# Mutations in a minibinder against a Bradyrhizobium DNA-binding protein

A helical phenylalanine, with an isoleucine and an arginine nearby, marks the site that an 87-residue minibinder occupies on a DNA-binding protein from Bradyrhizobium. All structures and binding effects described here are computed, and none has been measured.

Target sequence: MSTDTEHAALLEQIAAELRERPHQRNWIAQFRDCEALPLSRAAEIAGADPETIRRWCVAAEHTDRPLGYLVGGLWLVDMPELMRQLETRRGERACRAAEARLEKYREQQSIALLGCATA

Starting binder sequence: SKEEFVEIVKEIVKKAEEENIVEFVVEGEKKRYNLKNISEEELLDFMLDFTELSIEMYKEKGVSGEFLHYATMQIFKFVIKIAEENN

In the starting model, the binder's second and third helices lie across target Phe31, Ile28 and Arg32 and along the target's N-terminal helix. The third also reaches the target helix bearing Tyr105 and Gln109. Mutations are always in the binder, and each design is compared with the parent, meaning the best design up to that point.

## p.Glu66Asp

The p.Glu66Asp mutation is predicted to be tolerated, and the parent is retained. Both acids, in the binder's third helix, form a salt bridge with target Arg41 and hydrogen bonds to Tyr105 and, through the backbone, Asp4. The shorter aspartate gives up nonpolar contact with target Thr3 and Tyr105 but adds hydrogen bonds to His7 and Gln109, apparently an even exchange.

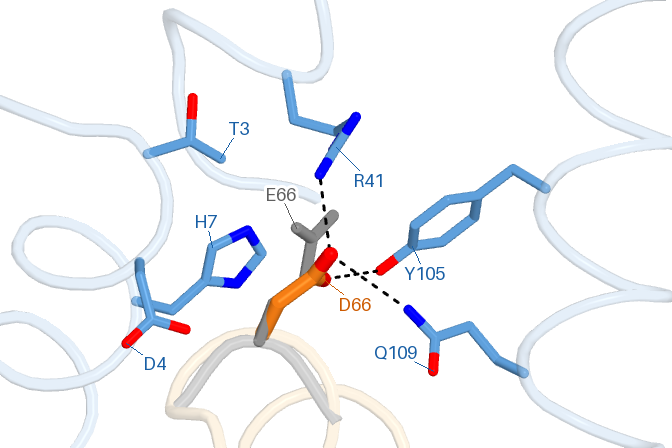
The p.Glu66Asp mutation near target Asp4, His7, Arg41, Tyr105 and Gln109, with the old side chain gray, the new one orange and target residues blue. Throughout, dashed lines are the polar contacts of just the one model drawn; the text follows the consensus of the predictions, so the two can differ.

## p.Gln74Ile

With p.Gln74Ile, the design is a poorer predicted binder. Gln74, in the third helix, has no persistent target contact, whereas isoleucine meets target Leu113, as binder Ala71 now does too. The added hydrophobic contacts do not explain the decline.

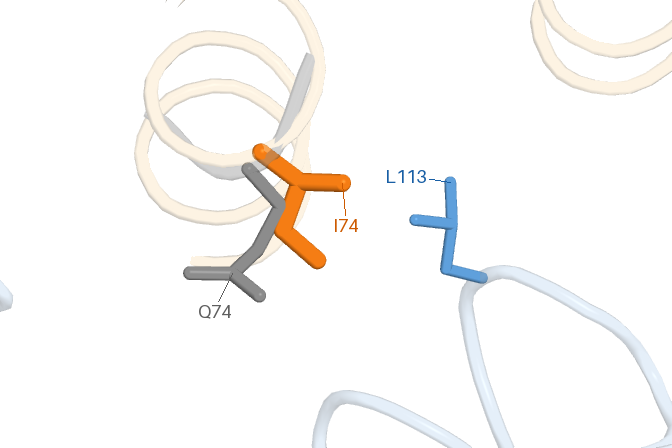
The p.Gln74Ile mutation beside target Leu113.

## p.Leu48Ser and p.Glu84Lys

Together, p.Leu48Ser and p.Glu84Lys are predicted to be damaging. Leu48, in the second helix, rests against target Ala15, Leu18 and Arg19, while the small, polar serine only grazes the last two. Lysine at the end of the third helix forfeits the salt bridge from Glu84 to target Arg32. Either loss could be responsible.

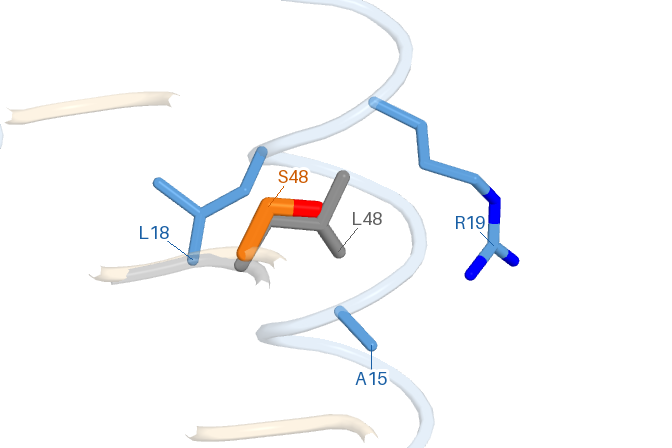
The p.Leu48Ser mutation with target Ala15, Leu18 and Arg19.

## p.Asp49Pro

The p.Asp49Pro design is a better predicted binder and becomes the parent. Neither residue at this second-helix position holds a target contact, but the surroundings shift. Binder Glu41, Leu44 and Asp45 lose interactions with target Arg21, while Glu41 gains a hydrogen bond to target His23 and Ala71 reaches target Leu113. Proline cannot donate a backbone hydrogen bond and often bends a helix, so it may act by adjusting the helix's fit.

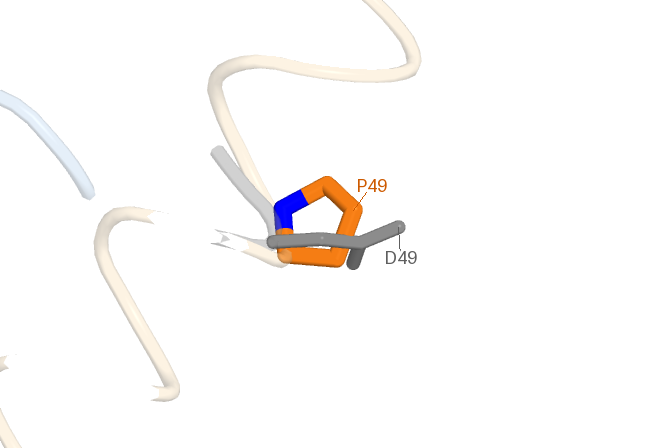
The p.Asp49Pro mutation, with no target residue close enough to be drawn.

## p.Glu52Asp and p.Tyr70Arg

Combining p.Glu52Asp with p.Tyr70Arg gives a poorer predicted binder. Aspartate preserves the second helix's salt bridge to target Arg19. In the third helix, Tyr70 lies against target Gln109 and Leu113 and hydrogen-bonds to Ser110; arginine keeps only Gln109 and adds Tyr105. Losing the ring's contacts is a plausible cost, although neither mutation is tested alone.

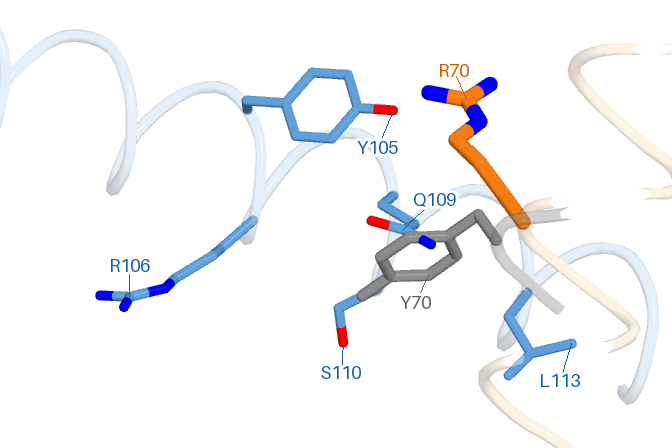
The p.Tyr70Arg mutation among target Tyr105, Arg106, Gln109, Ser110 and Leu113.

## p.Ile80Leu

The p.Ile80Leu mutation is predicted to be tolerated and is not carried forward. Leucine occupies the same patch as this third-helix isoleucine, formed by target Ile28, Phe31 and Arg32. Although binder Glu40 and Leu44 lose contact with target Ile28 and Trp27, respectively, a similarly sized hydrophobic side chain seems sufficient here.

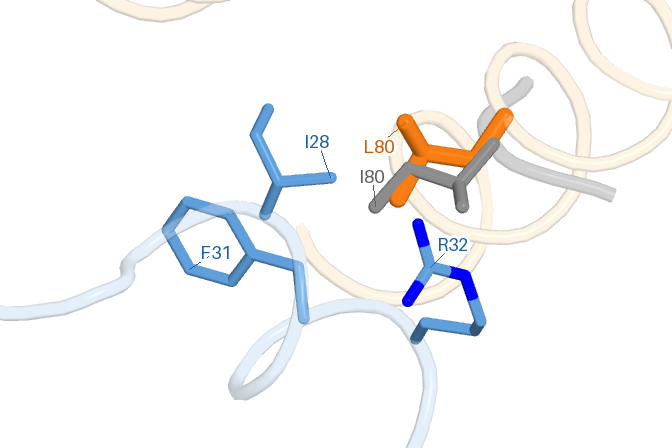
The p.Ile80Leu mutation against target Ile28, Phe31 and Arg32.

## p.Lys77Glu

The charge reversal p.Lys77Glu is predicted to be damaging. Lys77, in the third helix, only brushes target Phe31 and Arg32. Glutamate contacts Arg32 and Cys34 without forming a salt bridge and sits near target Asp33, where repulsion may account for the result. Binder Tyr70 also loses its hydrogen bond to target Ser110.

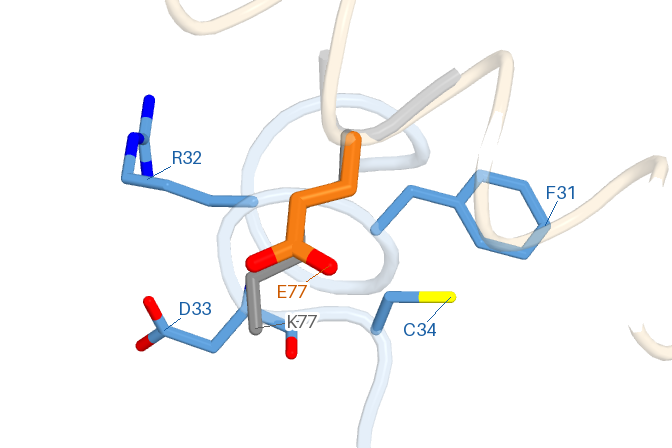
The p.Lys77Glu mutation near target Phe31, Arg32, Asp33 and Cys34.

## p.Met73Leu

A poorer predicted binder results from p.Met73Leu. Both side chains reach from the third helix to target Phe31, so the contacts offer no clear explanation. The flexible, unbranched methionine may follow the ring more closely than leucine can.

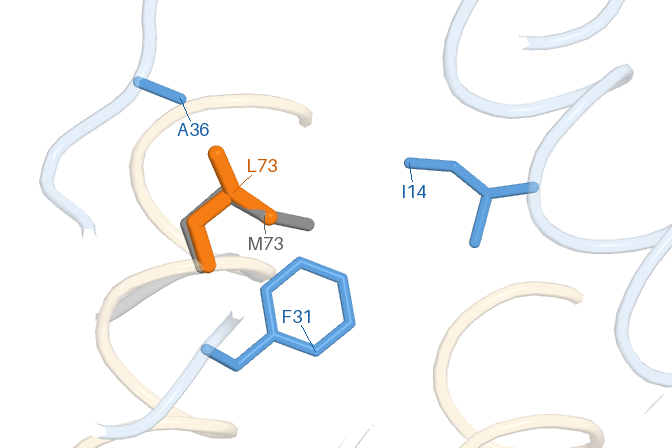
The p.Met73Leu mutation with target Ile14, Phe31 and Ala36.

## p.Ile80Glu

The p.Ile80Glu mutation is predicted to be severely damaging. Glutamate gains a salt bridge to target Arg32 but abandons Ile28 and Phe31. Binder Leu43, Leu44 and Met47 also lose their respective contacts with target Ile28, Trp27 and Phe31. Given that leucine is tolerated, the likely problem is a charge intruding into a hydrophobic cluster, for which an ion pair does not compensate.

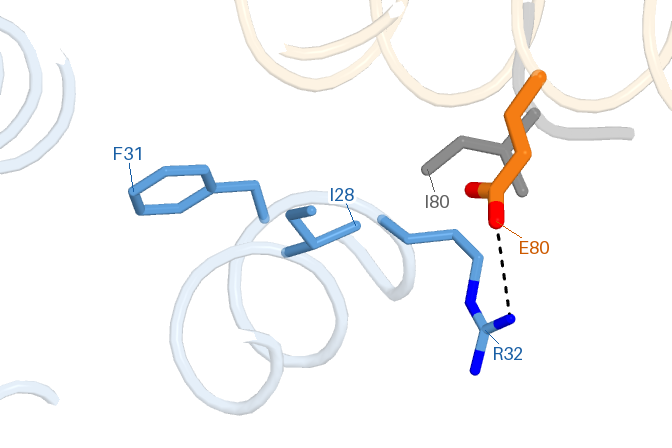
The p.Ile80Glu mutation with target Ile28, Phe31 and Arg32.

## p.Leu68Lys and p.His69Tyr

The pair p.Leu68Lys and p.His69Tyr is predicted to be tolerated, leaving the parent unchanged. Early in the third helix, lysine drops the marginal contact of Leu68 with target Leu11. Tyrosine, like histidine, lies against target His7, Leu10 and Leu11, but hydrogen-bonds to the Ala36 backbone instead of His7. Binder Ser64 loses its hydrogen bond to target Asp4. Gains and losses may cancel.

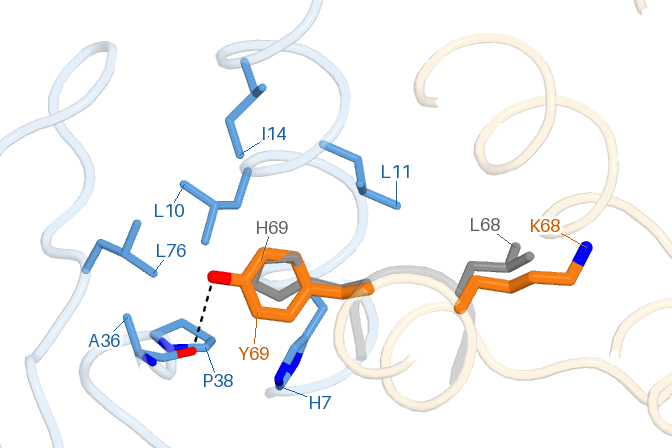
The p.His69Tyr and p.Leu68Lys mutations near target His7, Leu10, Leu11, Ala36, Pro38 and Leu76.

## p.Ala71Tyr

The design carrying p.Ala71Tyr is a poorer predicted binder. Tyrosine keeps this third-helix alanine's contact with target Leu113 and adds hydrogen bonds to the backbone of Gln109 and Ser110. Neighboring binder Tyr70, however, gains contact with target Tyr105 and loses its bond to Ser110, suggesting that the bulky ring disturbs the local fit.

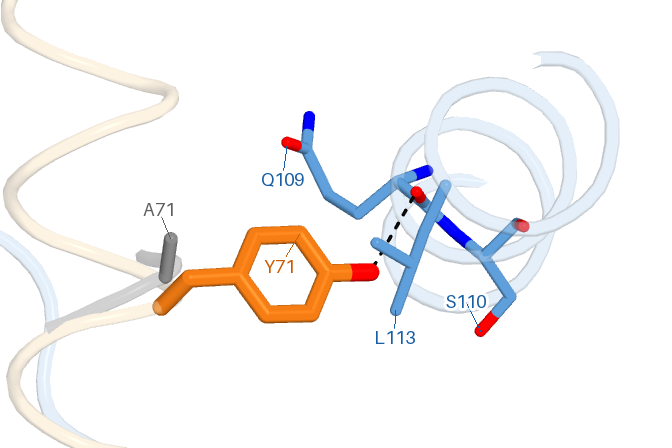
The p.Ala71Tyr mutation beside target Gln109, Ser110 and Leu113.

## p.Lys59Arg

Predicted binding is essentially unchanged by p.Lys59Arg, which is not kept. Either long, basic side chain forms a salt bridge from the end of the second helix to target Glu12.

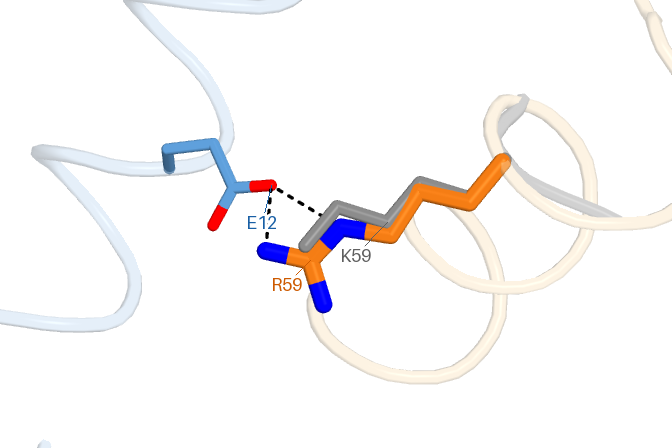
The p.Lys59Arg mutation opposite target Glu12.

## p.Phe76Ile and p.Glu85Ala

With p.Phe76Ile and p.Glu85Ala, both in the third helix, the design is a much better predicted binder and replaces the parent. Isoleucine contacts target Phe31, as phenylalanine does, and position 85 has no lasting target contact in either form. Binder Lys77 settles against target Arg32, while a few contacts elsewhere lapse, including the bond from binder Tyr70 to target Ser110.

The smaller isoleucine may seat better against Phe31, and alanine may stabilize the helix. The contacts do not explain so large a gain, and neither mutation can be credited alone.

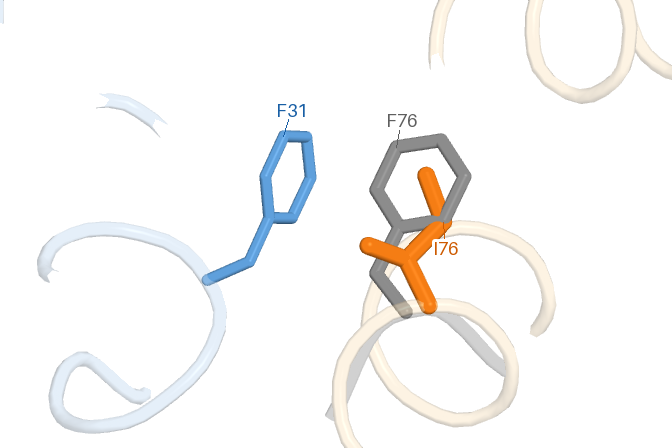
The p.Phe76Ile mutation against target Phe31.

## p.Val6Leu

The p.Val6Leu mutation is predicted to be tolerated and is not adopted. Val6, in the binder's first helix, only skims target Ala112 and Leu113. The longer leucine makes firmer contact with Leu113, but this peripheral addition appears to contribute little.

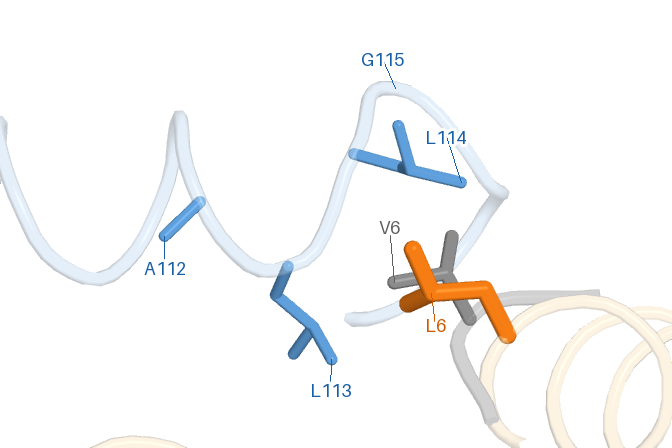
The p.Val6Leu mutation near target Ala112, Leu113, Leu114 and Gly115.

## p.His69Phe

The p.His69Phe mutation is predicted to be advantageous and is carried forward. Phenylalanine gives up histidine's hydrogen bond to target His7, remains against His7, Leu10 and Leu11, and extends to target Pro38 and Leu76. A nonpolar ring probably suits this largely hydrophobic pocket. Tyrosine does not gain these extra contacts, although its neutral result comes with p.Leu68Lys and an earlier parent.

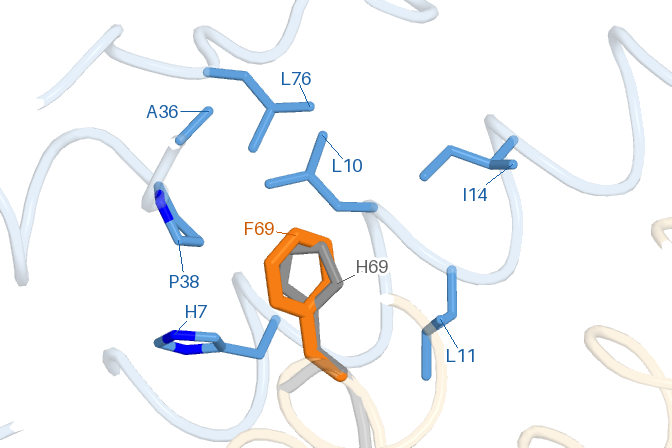
The p.His69Phe mutation among target His7, Leu10, Leu11, Pro38 and Leu76.

## p.Ile80Leu and p.Glu84Leu

In combination, p.Ile80Leu and p.Glu84Leu are predicted to be tolerated, and the parent stands. Ile80 contacts target Ile28 and Arg32 in this parent, and leucine also reaches Phe31. Leu84 stays against Arg32 but cannot form glutamate's salt bridge. That ion pair therefore seems dispensable, at least alongside Leu80.

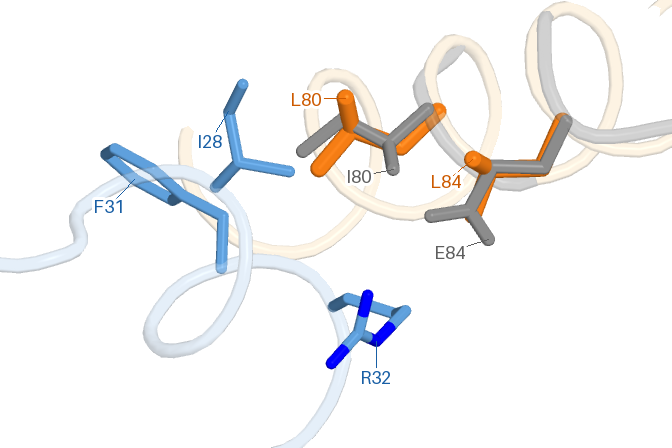
The p.Ile80Leu and p.Glu84Leu mutations with target Ile28, Phe31 and Arg32.

## p.Glu41Trp

The p.Glu41Trp design is neither a better nor a poorer predicted binder and is set aside. Tryptophan, near the start of the second helix, removes the hydrogen bond to target His23 and finds no stable contact of its own. The bond evidently matters little in the model.

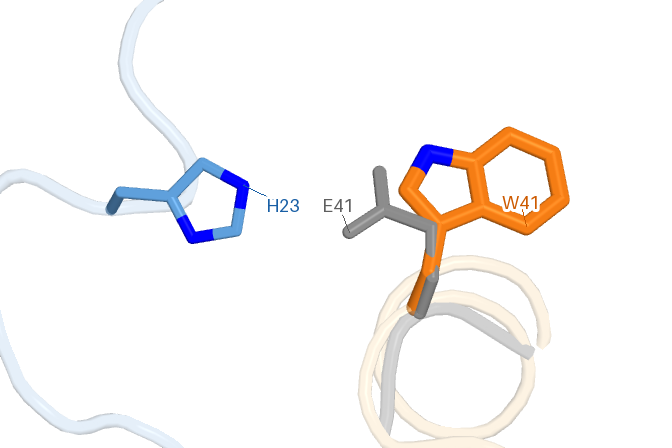
The p.Glu41Trp mutation near target His23.

## p.Leu48Trp and p.Lys59His

Jointly, p.Leu48Trp and p.Lys59His are predicted to be tolerated and are not retained. Tryptophan covers the same target Ala15, Leu18 and Arg19 as leucine and adds a hydrogen bond to the Ala15 backbone. Histidine replaces the salt bridge to target Glu12 with a hydrogen bond. Both positions stay engaged, which may explain the similar outcome.

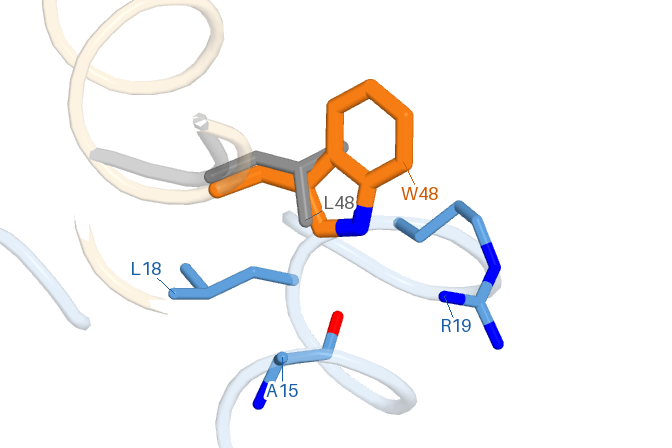
The p.Leu48Trp mutation with target Ala15, Leu18 and Arg19.

## The resulting design

The best design carries p.Asp49Pro, p.His69Phe, p.Phe76Ile and p.Glu85Ala. It is a much better predicted binder than the starting sequence, and its interface is modelled with confidence.

Final binder sequence: SKEEFVEIVKEIVKKAEEENIVEFVVEGEKKRYNLKNISEEELLDFMLPFTELSIEMYKEKGVSGEFLFYATMQIIKFVIKIAEANN

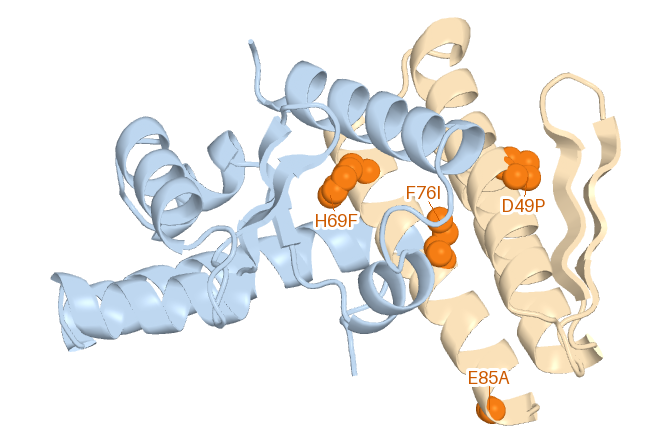
The whole final complex, with the target pale blue, the binder pale orange and the side chains that differ from the start shown as orange spheres.

## What the predictions favor at this site

The predictions favor hydrophobic coverage of target Ile28 and Phe31, supplied by binder positions 43, 47, 73, 76 and 80. Position 80 accepts isoleucine or leucine, and position 73 prefers methionine to leucine. Isoleucine at 76 is favored together with alanine at 85. Along the target's N-terminal helix, phenylalanine at binder position 69 suits the pocket between Leu10, Leu11, Pro38 and Leu76. Position 48 appears to need a sizable hydrophobic residue, with proline favored beside it at 49.

Around this core, the models retain acids at binder positions 52 and 66, facing target Arg19 and Arg41, and a basic or hydrogen-bonding residue at 59, facing target Glu12. Near target Leu113, they support keeping binder Tyr70 and the small Ala71.

The predictions disfavor glutamate at binder position 80 most strongly, and also glutamate at 77, tyrosine at 71 and isoleucine at 74. Several of these add a salt bridge, hydrogen bond or hydrophobic contact, so a new interaction appears less valuable than preserving the fit of the surrounding interface.